Engineer: A glutamate sits among greasy residues on a helix of our target, a transcriptional antiterminator from Hahella, facing a nanobody binder.

Target: MTSDYKPITCDRHDFLEIACLYHYDITIETIDEQRIRGQAVTTRTLADKTEWLVYKCDDSTRQIHLDRIKAITPLAPMARFQRQNIN

Starting nanobody: QVQLVESGGGLVQPGGSLRLSCAASGSSVAGFRVGWYRQAPGEQRESVASMGVLGRTNYADSVKGRFTISRDNAKNTVALQMNSLKPEDTAVYYCHAALYVGNRRLDYWGQGTQVTVSS

A model of the two together, with the target as the first chain:
């Protein structure tokens, strides 16, 4: 059998989930070109099927809709990934 | 490096159940996307089930409602519970783990375990 499988495509959630798993401080670039800094906490899917990143900023927990996130960048140089596009 | 070893395959009648297990060694799979793929003779290897690092699951349409992926990070294992098996589920099943390093994805595969669903 020749190598007929297709490469596994990256799920966009993977980088968000990794950031949450390791509690990375990240820069969030929004699709409207704003920059938000926070510590990734978890992802959340609401009953209406919308998906959100939960992050901590200045002792406040906040959330951002995944469709608004253009990219995330972990701040630590030893992070498992560099800047990654989400949308 | 991660090594993956599958077990639990075998011969089962239609409508039966099997539980596949994948033992990982060399590194914890807690930070990995894990999954199960299958390949029947003459066909492409296809994704059956996957689980992200926070537990988000995805299933092929052909197995939704019948198969359940799980992992036990303390035992460093991944499992696939297969219920209501059909002859079309006959294939070699492979455990898979993916780790992201920078912008690259490293993929690790087991050697496979045969599942045969036949009368």
């Amino acid at each position: 059998m020749t190598s007929d499988y297709k490469p596994i495509t990256c799920d966009r959630h993977d980088f968000l989930e990794i950031a949450c798993l390791y509690h990375y401080d990240i820069t969030i670039e929004t699709i409207d070109e704003q920059r938000i800094r926070g510590q990734a906490v978890t992802t959340r899917t609401l009953a209406d099927k919308t998906e959100w990143l939960v992050y901590k900023c200045d002792d406040s927990t906040r959330q951002i809709h995944l469709d608004r996130i253009k990219a995330i960048t972990p701040l630590a140089p030893m992070a498992r990934f560099q800047r990654q596009n989400i949308n | 490096q991660v090594q993956l070893v599958e077990s639990g395959g075998g011969l089962v009648q239609p409508g039966g159940s099997l539980r596949l297990s994948c033992a990982a060694s060399g590194s914890s799979v807690a930070g990995f996307r894990v999954g199960w793929y299958r390949q029947a003779p003459g066909e492409q290897r296809e994704s059956v089930a996957s689980m992200g690092v926070l537990g988000r699951t995805n299933y092929a349409d052909s197995v939704k409602g019948r198969f359940t992926i799980s992992r036990d990070n303390a035992k460093n294992t991944v499992a696939l519970q297969m219920n209501s098996l059909k002859p079309e589920d006959t294939a070699v099943y492979y455990c898979h783990a993916a780790l992201y390093v920078g912008n690259r994805r490293l993929d690790y595969w087991g050697q496979g375990t045969q599942v045969t669903v036949s009368s």

Analyst: All structures and binding effects here are computed from modelled interfaces, not measured. Numbering is sequential along each chain, without antibody conventions. Substituted residues are the binder's, and the partners they touch are the target's. Each mutant is built on and compared with the reference, the best design so far.

Engineer: Take L to V at position 54 and R to K at 56, in CDR2. L54 touches E17, C20 and L21; R56 touches H13, T45 and E51. Does this damage binding?

Analyst: It does; predicted binding suffers badly. No reliable pose emerges. The shorter side chains may fall short of their partners.

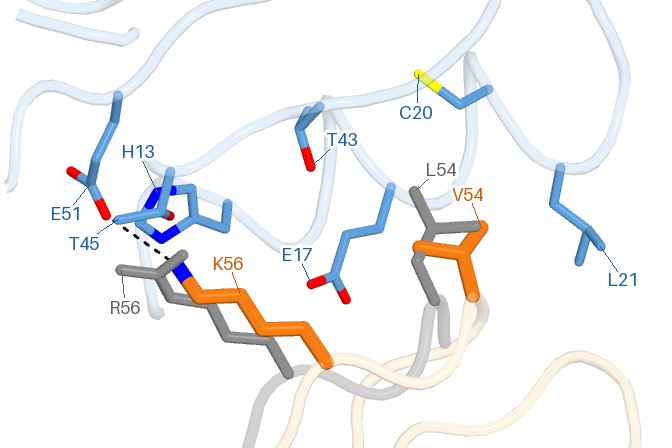
L to V at 54 and R to K at 56 near H13, E17, L21 and E51, with old side chains gray, new ones orange and target residues blue. Here and below, any dashes link polar atoms that lie close in one sampled model; some don't hold up in repeat predictions, and the text doesn't count them.

Engineer: R33 in CDR1 salt-bridges D11 and D14; V53 lies against E17, I18 and L21. With R to E at 33 and V to T at 53, is the complex more or less stable?

Analyst: Far less stable, by prediction, with no trustworthy pose. Glutamate probably repels the aspartates, and threonine may suit the greasy patch poorly.

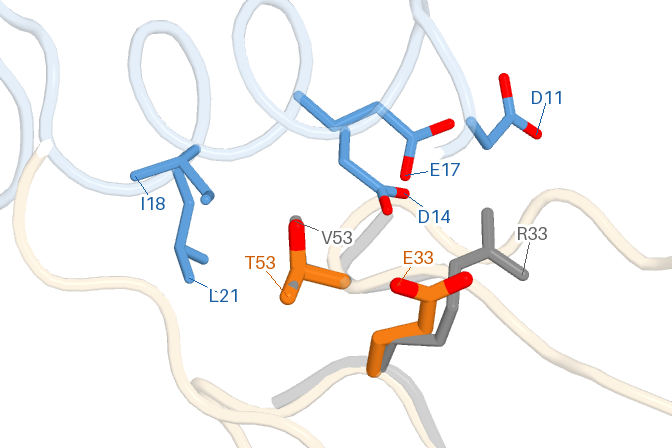
R to E at 33 and V to T at 53, overlaid on the reference pose near D11, D14 and I18.

Engineer: R105 in CDR3 rests on I8. Would you keep R to F at position 105?

Analyst: Drop it; predicted binding suffers. The pose is uncertain, but a greasy ring seems no replacement for arginine.

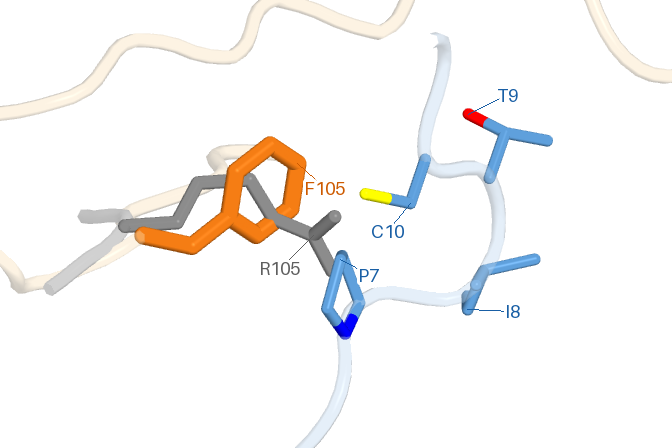
R to F at 105 near I8 and T9.

Engineer: Is binding lost with R to D at 33, which bridges the aspartates, and N to T at 103, which hydrogen-bonds to Q84?

Analyst: Yes, predicted binding declines steeply, without a dependable pose. Charge repulsion is again plausible, though threonine may contribute.

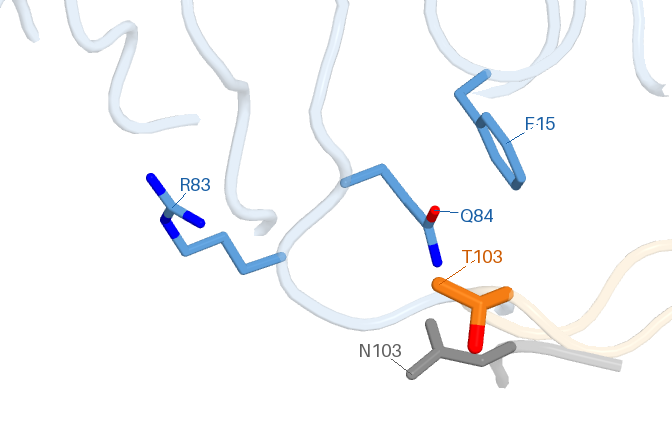
N to T at 103, overlaid on the reference pose near Q84.

Engineer: Is R to N at position 105, beside I8, favourable or unfavourable?

Analyst: Unfavourable in the prediction, and the pose is unresolved. Arginine's length or charge may matter.

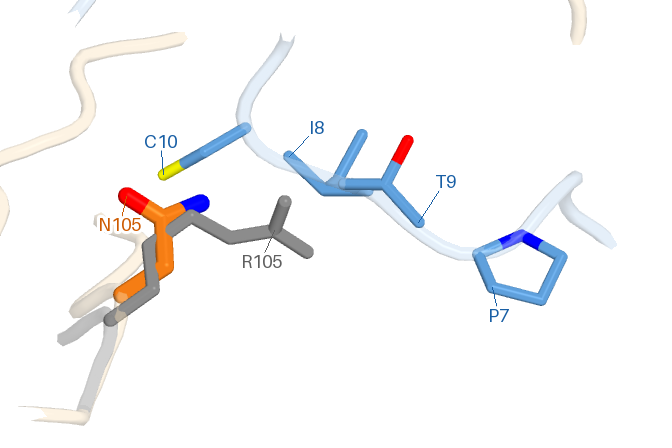
R to N at 105 near I8 and T9.

Engineer: A98 has no steady partner, and L99 leans on R80. Do A to Y at 98 and L to E at 99 damage binding?

Analyst: They don't; predicted binding improves, making this the reference. Y98 packs against D14 and hydrogen-bonds to it, while E99 salt-bridges R80. Filling space and pairing charges could both help.

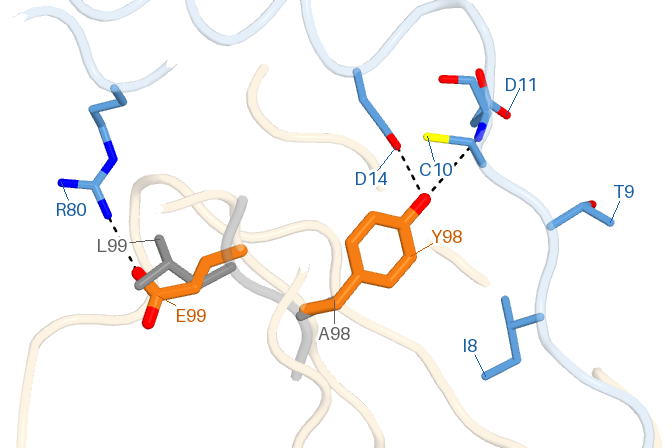
A to Y at 98 and L to E at 99 near D14 and R80.

Engineer: How stable is the complex with R to E at position 105, still against I8?

Analyst: Much less stable, as modelled, with no credible pose. Added negative charge probably suits this largely acidic site poorly.

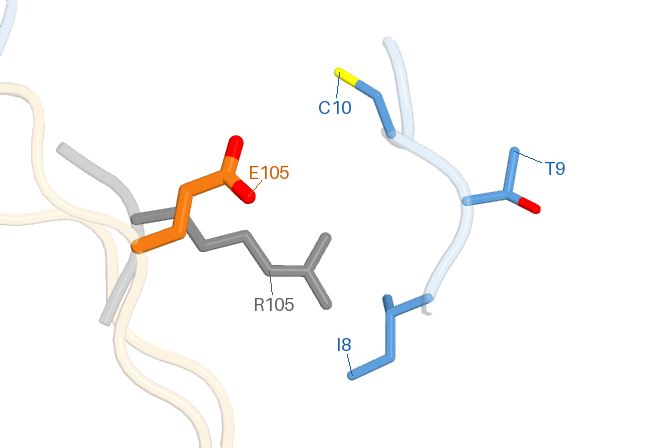
R to E at 105 near I8, T9 and C10.

Engineer: F32 makes no steady target contact. Keep or drop F to H at position 32?

Analyst: Keep it as the reference; predicted binding improves. H32 has no steady partner either, so the effect looks indirect. Binder Y100 and N103 gain hydrogen bonds to R80, while binder G102 loses one.

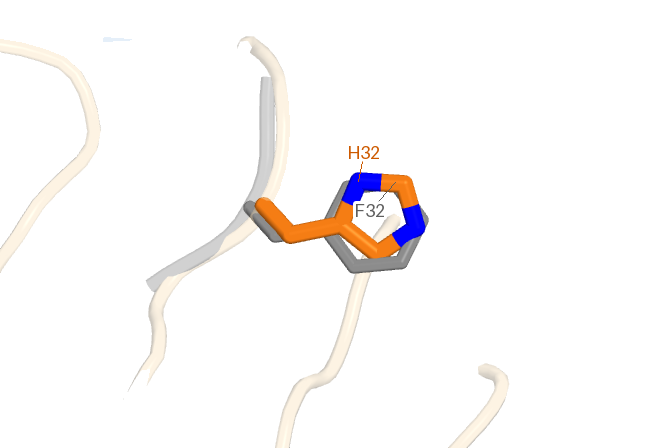
F to H at 32, with no target residue near enough to draw.

Engineer: Is binding lost with R to K at position 33, which bridges D11 and D14?

Analyst: No, it's predicted to be preserved, and the reference stays. Lysine bridges only D14, suggesting that positive charge matters more than the double bridge.

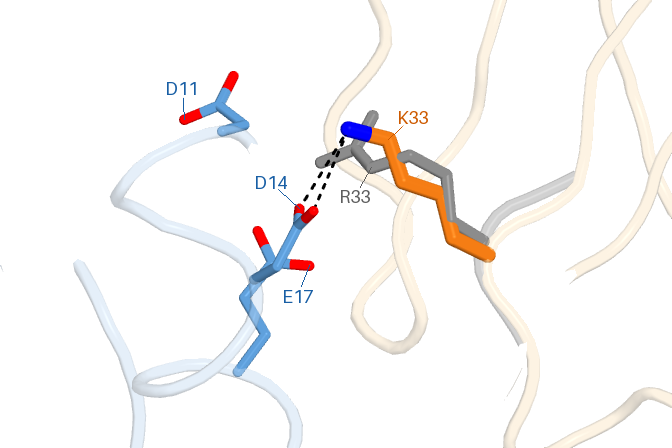
R to K at 33 near D11 and D14.

Engineer: G52 just grazes E17. Is G to S at position 52 favourable?

Analyst: Strongly unfavourable, by prediction. Serine hydrogen-bonds to E17, but binder R56 trades its salt bridge with E51 for one with E17. Even a small side chain may upset this loop.

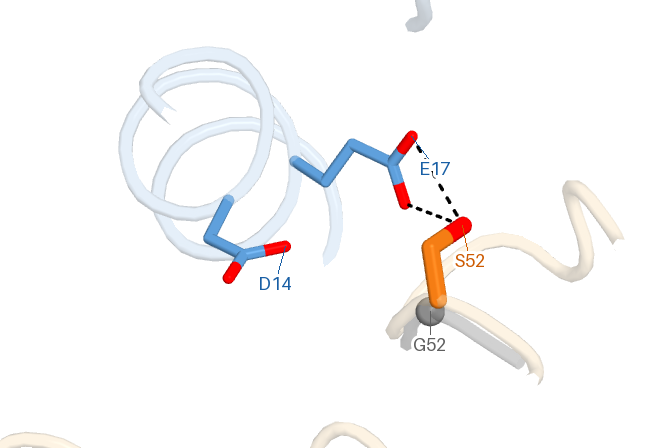
G to S at 52 near D14 and E17.

Engineer: Y100 touches F15, I18 and R80, and R105 touches I8. Do Y to F at 100 and R to E at 105 damage binding?

Analyst: They do; predicted binding suffers greatly. F100 meets C10 and F15, while E105 only skims T9 and C10. That glutamate was harmful alone, so phenylalanine can't be judged.

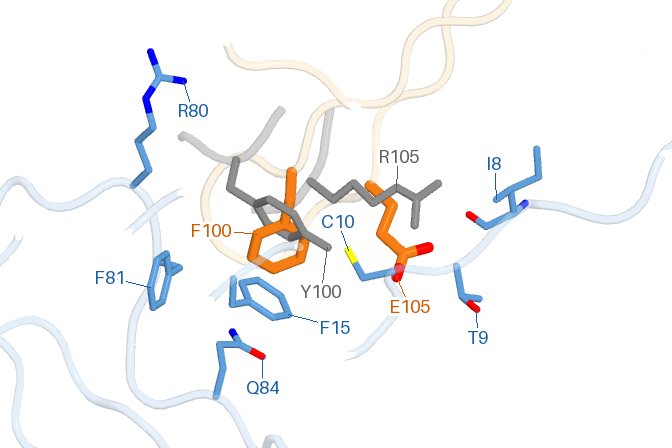
Y to F at 100 and R to E at 105 near T9, C10 and F15.

Engineer: T57 has no steady partner; Y100 contacts F15, I18 and R80. What happens to stability with T to I at 57 and Y to I at 100?

Analyst: The modelled complex is far more stable and becomes the reference. I100 nestles among I8, C10, F15, I18 and F81, keeping the backbone hydrogen bond to R80. A compact, branched side chain plausibly fits this hydrophobic pocket better. I57 makes no steady contact, but its contribution isn't separated.

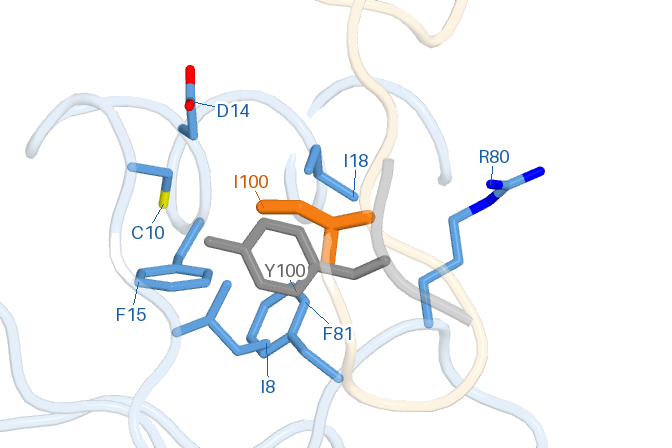
Y to I at 100 among I8, C10, F15, I18 and F81.

Engineer: G31 brushes L21 and Y22. Would you keep G to D at position 31?

Analyst: Either way; predicted binding hardly shifts, so the reference stands. D31 hydrogen-bonds to Y22 and salt-bridges R80, perhaps only repaying the cost of shedding water.

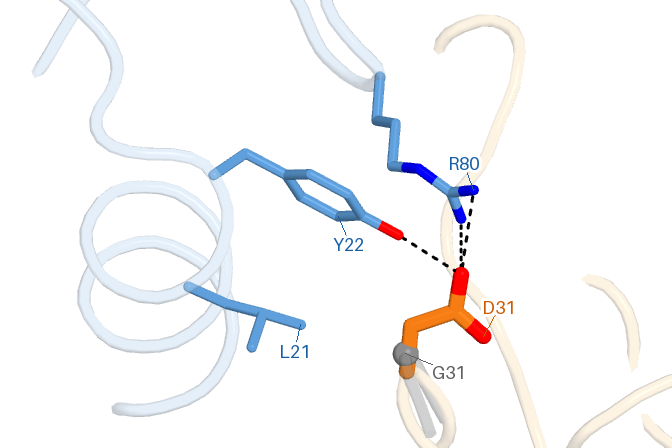
G to D at 31 near Y22 and R80.

Engineer: V53 touches I18 and L21, its backbone bonding to E17. N103 now engages R80, F81, Q82 and Q84. Is binding lost with V to P at 53 and N to K at 103?

Analyst: Yes, predicted binding declines sharply. Proline, lacking a backbone NH, loses the E17 hydrogen bond, and lysine gives up asparagine's network, merely grazing R83. Either could be responsible.

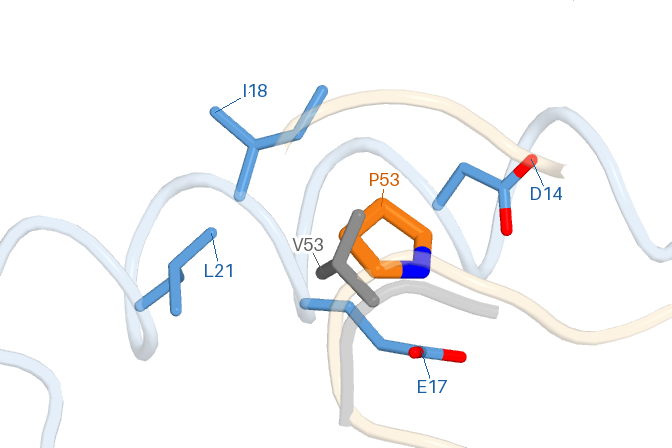
V to P at 53 near E17, I18 and L21.

Engineer: A30 scarcely reaches L21. Is A to I at position 30 favourable or unfavourable?

Analyst: Neither; it looks neutral in the prediction, and the reference stays. Isoleucine also only brushes L21, so this position seems peripheral.

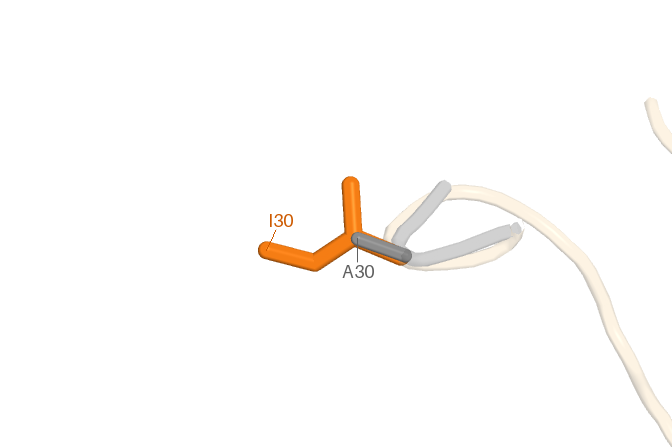
A to I at 30, with no target residue near enough to draw.

Engineer: R33 bridges both aspartates, and R105 now hydrogen-bonds to T9's backbone. Do R to H at 33 and R to Q at 105 damage binding?

Analyst: They do; predicted binding suffers heavily. Q105 bonds to the backbones of I8 and C10, but H33 hardly reaches D14. Losing two positive charges probably outweighs the new bonds.

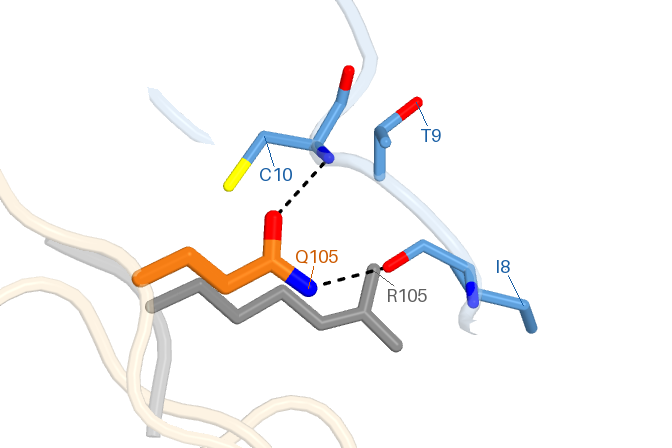
R to Q at 105 near I8, T9 and C10.

Engineer: G31 borders L21 and Y22, and I100 fills the pocket around F15. Is the complex more or less stable with G to L at 31 and I to Y at 100?

Analyst: Less stable, as computed. The pose shifts, L31 finds no steady partner, and Y100 misses I8, C10 and F81. That supports isoleucine as the better fit, though leucine may share the blame.

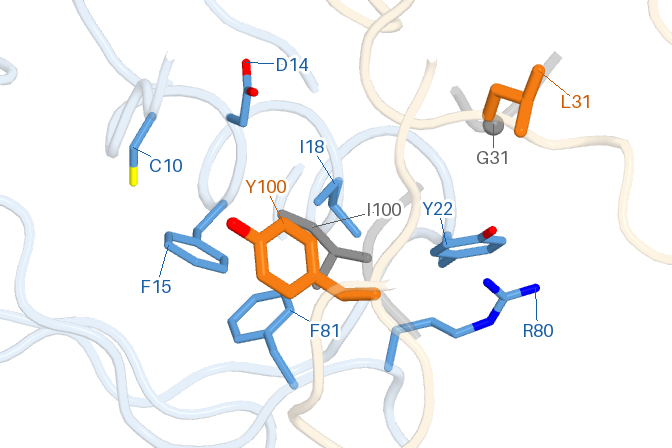
G to L at 31 and I to Y at 100 near F15, I18 and Y22.

Engineer: G52 sits by E17; R56 holds H13, T45 and E51. Keep or drop G to R at 52 with R to G at 56?

Analyst: Drop it; predicted binding is far weaker. R52 salt-bridges E17, but G56 holds nothing and the pose moves. Crowding at 52 and the missing R56 contacts may both hurt.

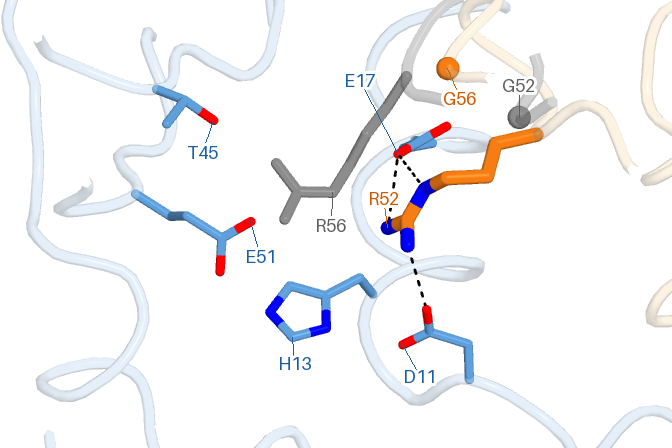
G to R at 52 and R to G at 56 near H13, E17 and E51.

Engineer: V53 bonds to E17, and Y98 contacts C10, D11 and D14. Is binding lost with V to P at 53 and Y to A at 98?

Analyst: Yes, predicted binding falls greatly. Proline again loses the E17 hydrogen bond, alanine loses tyrosine's contacts, and in the shifted pose binder R33 releases D11. Both substitutions probably cost something.

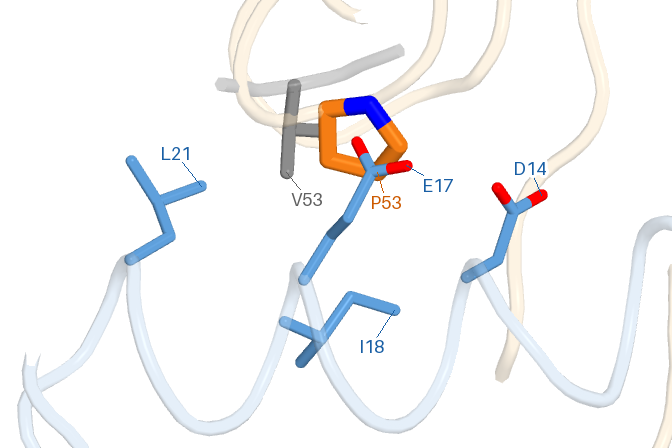
V to P at 53 near D14, E17 and I18.

Engineer: Which design is best overall?

Analyst: The one carrying F to H at 32, T to I at 57, A to Y at 98, L to E at 99 and Y to I at 100. Its modelled interface is confident, and its predicted binding is far better than the start's.

Final nanobody: QVQLVESGGGLVQPGGSLRLSCAASGSSVAGHRVGWYRQAPGEQRESVASMGVLGRINYADSVKGRFTISRDNAKNTVALQMNSLKPEDTAVYYCHAYEIVGNRRLDYWGQGTQVTVSS

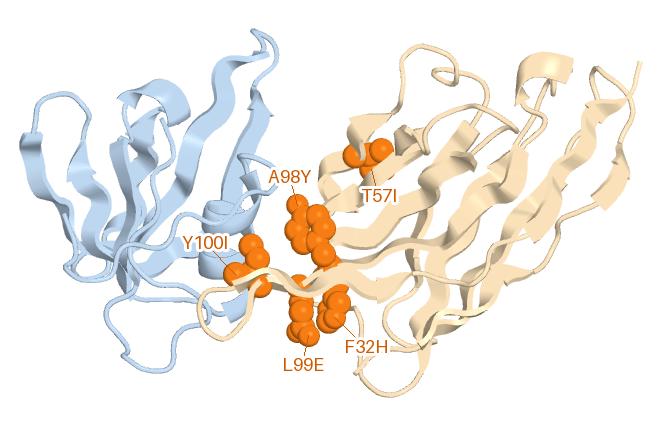
The final complex, with the target pale blue, the binder pale orange and side chains differing from the start as orange spheres.

Engineer: What does this target want from a binder?

Analyst: The predictions favor positive charge at binder position 33 facing D11 and D14, R56 reaching E51, and arginine at 105 beside T9. They favor a compact hydrophobe at 100 in the F15 pocket, with Y98 against D14 and E99 paired with R80. The binder's V53 and L54 cover L21 while their backbones bond to E17, N103 bonds along R80 to Q84, and H32 seems to help indirectly.

They argue against an acid at 105 or a side chain at 52 and, from paired substitutions only, against acids at 33 and proline at 53. Changes at the rim, positions 30 and 31, bring no predicted gain.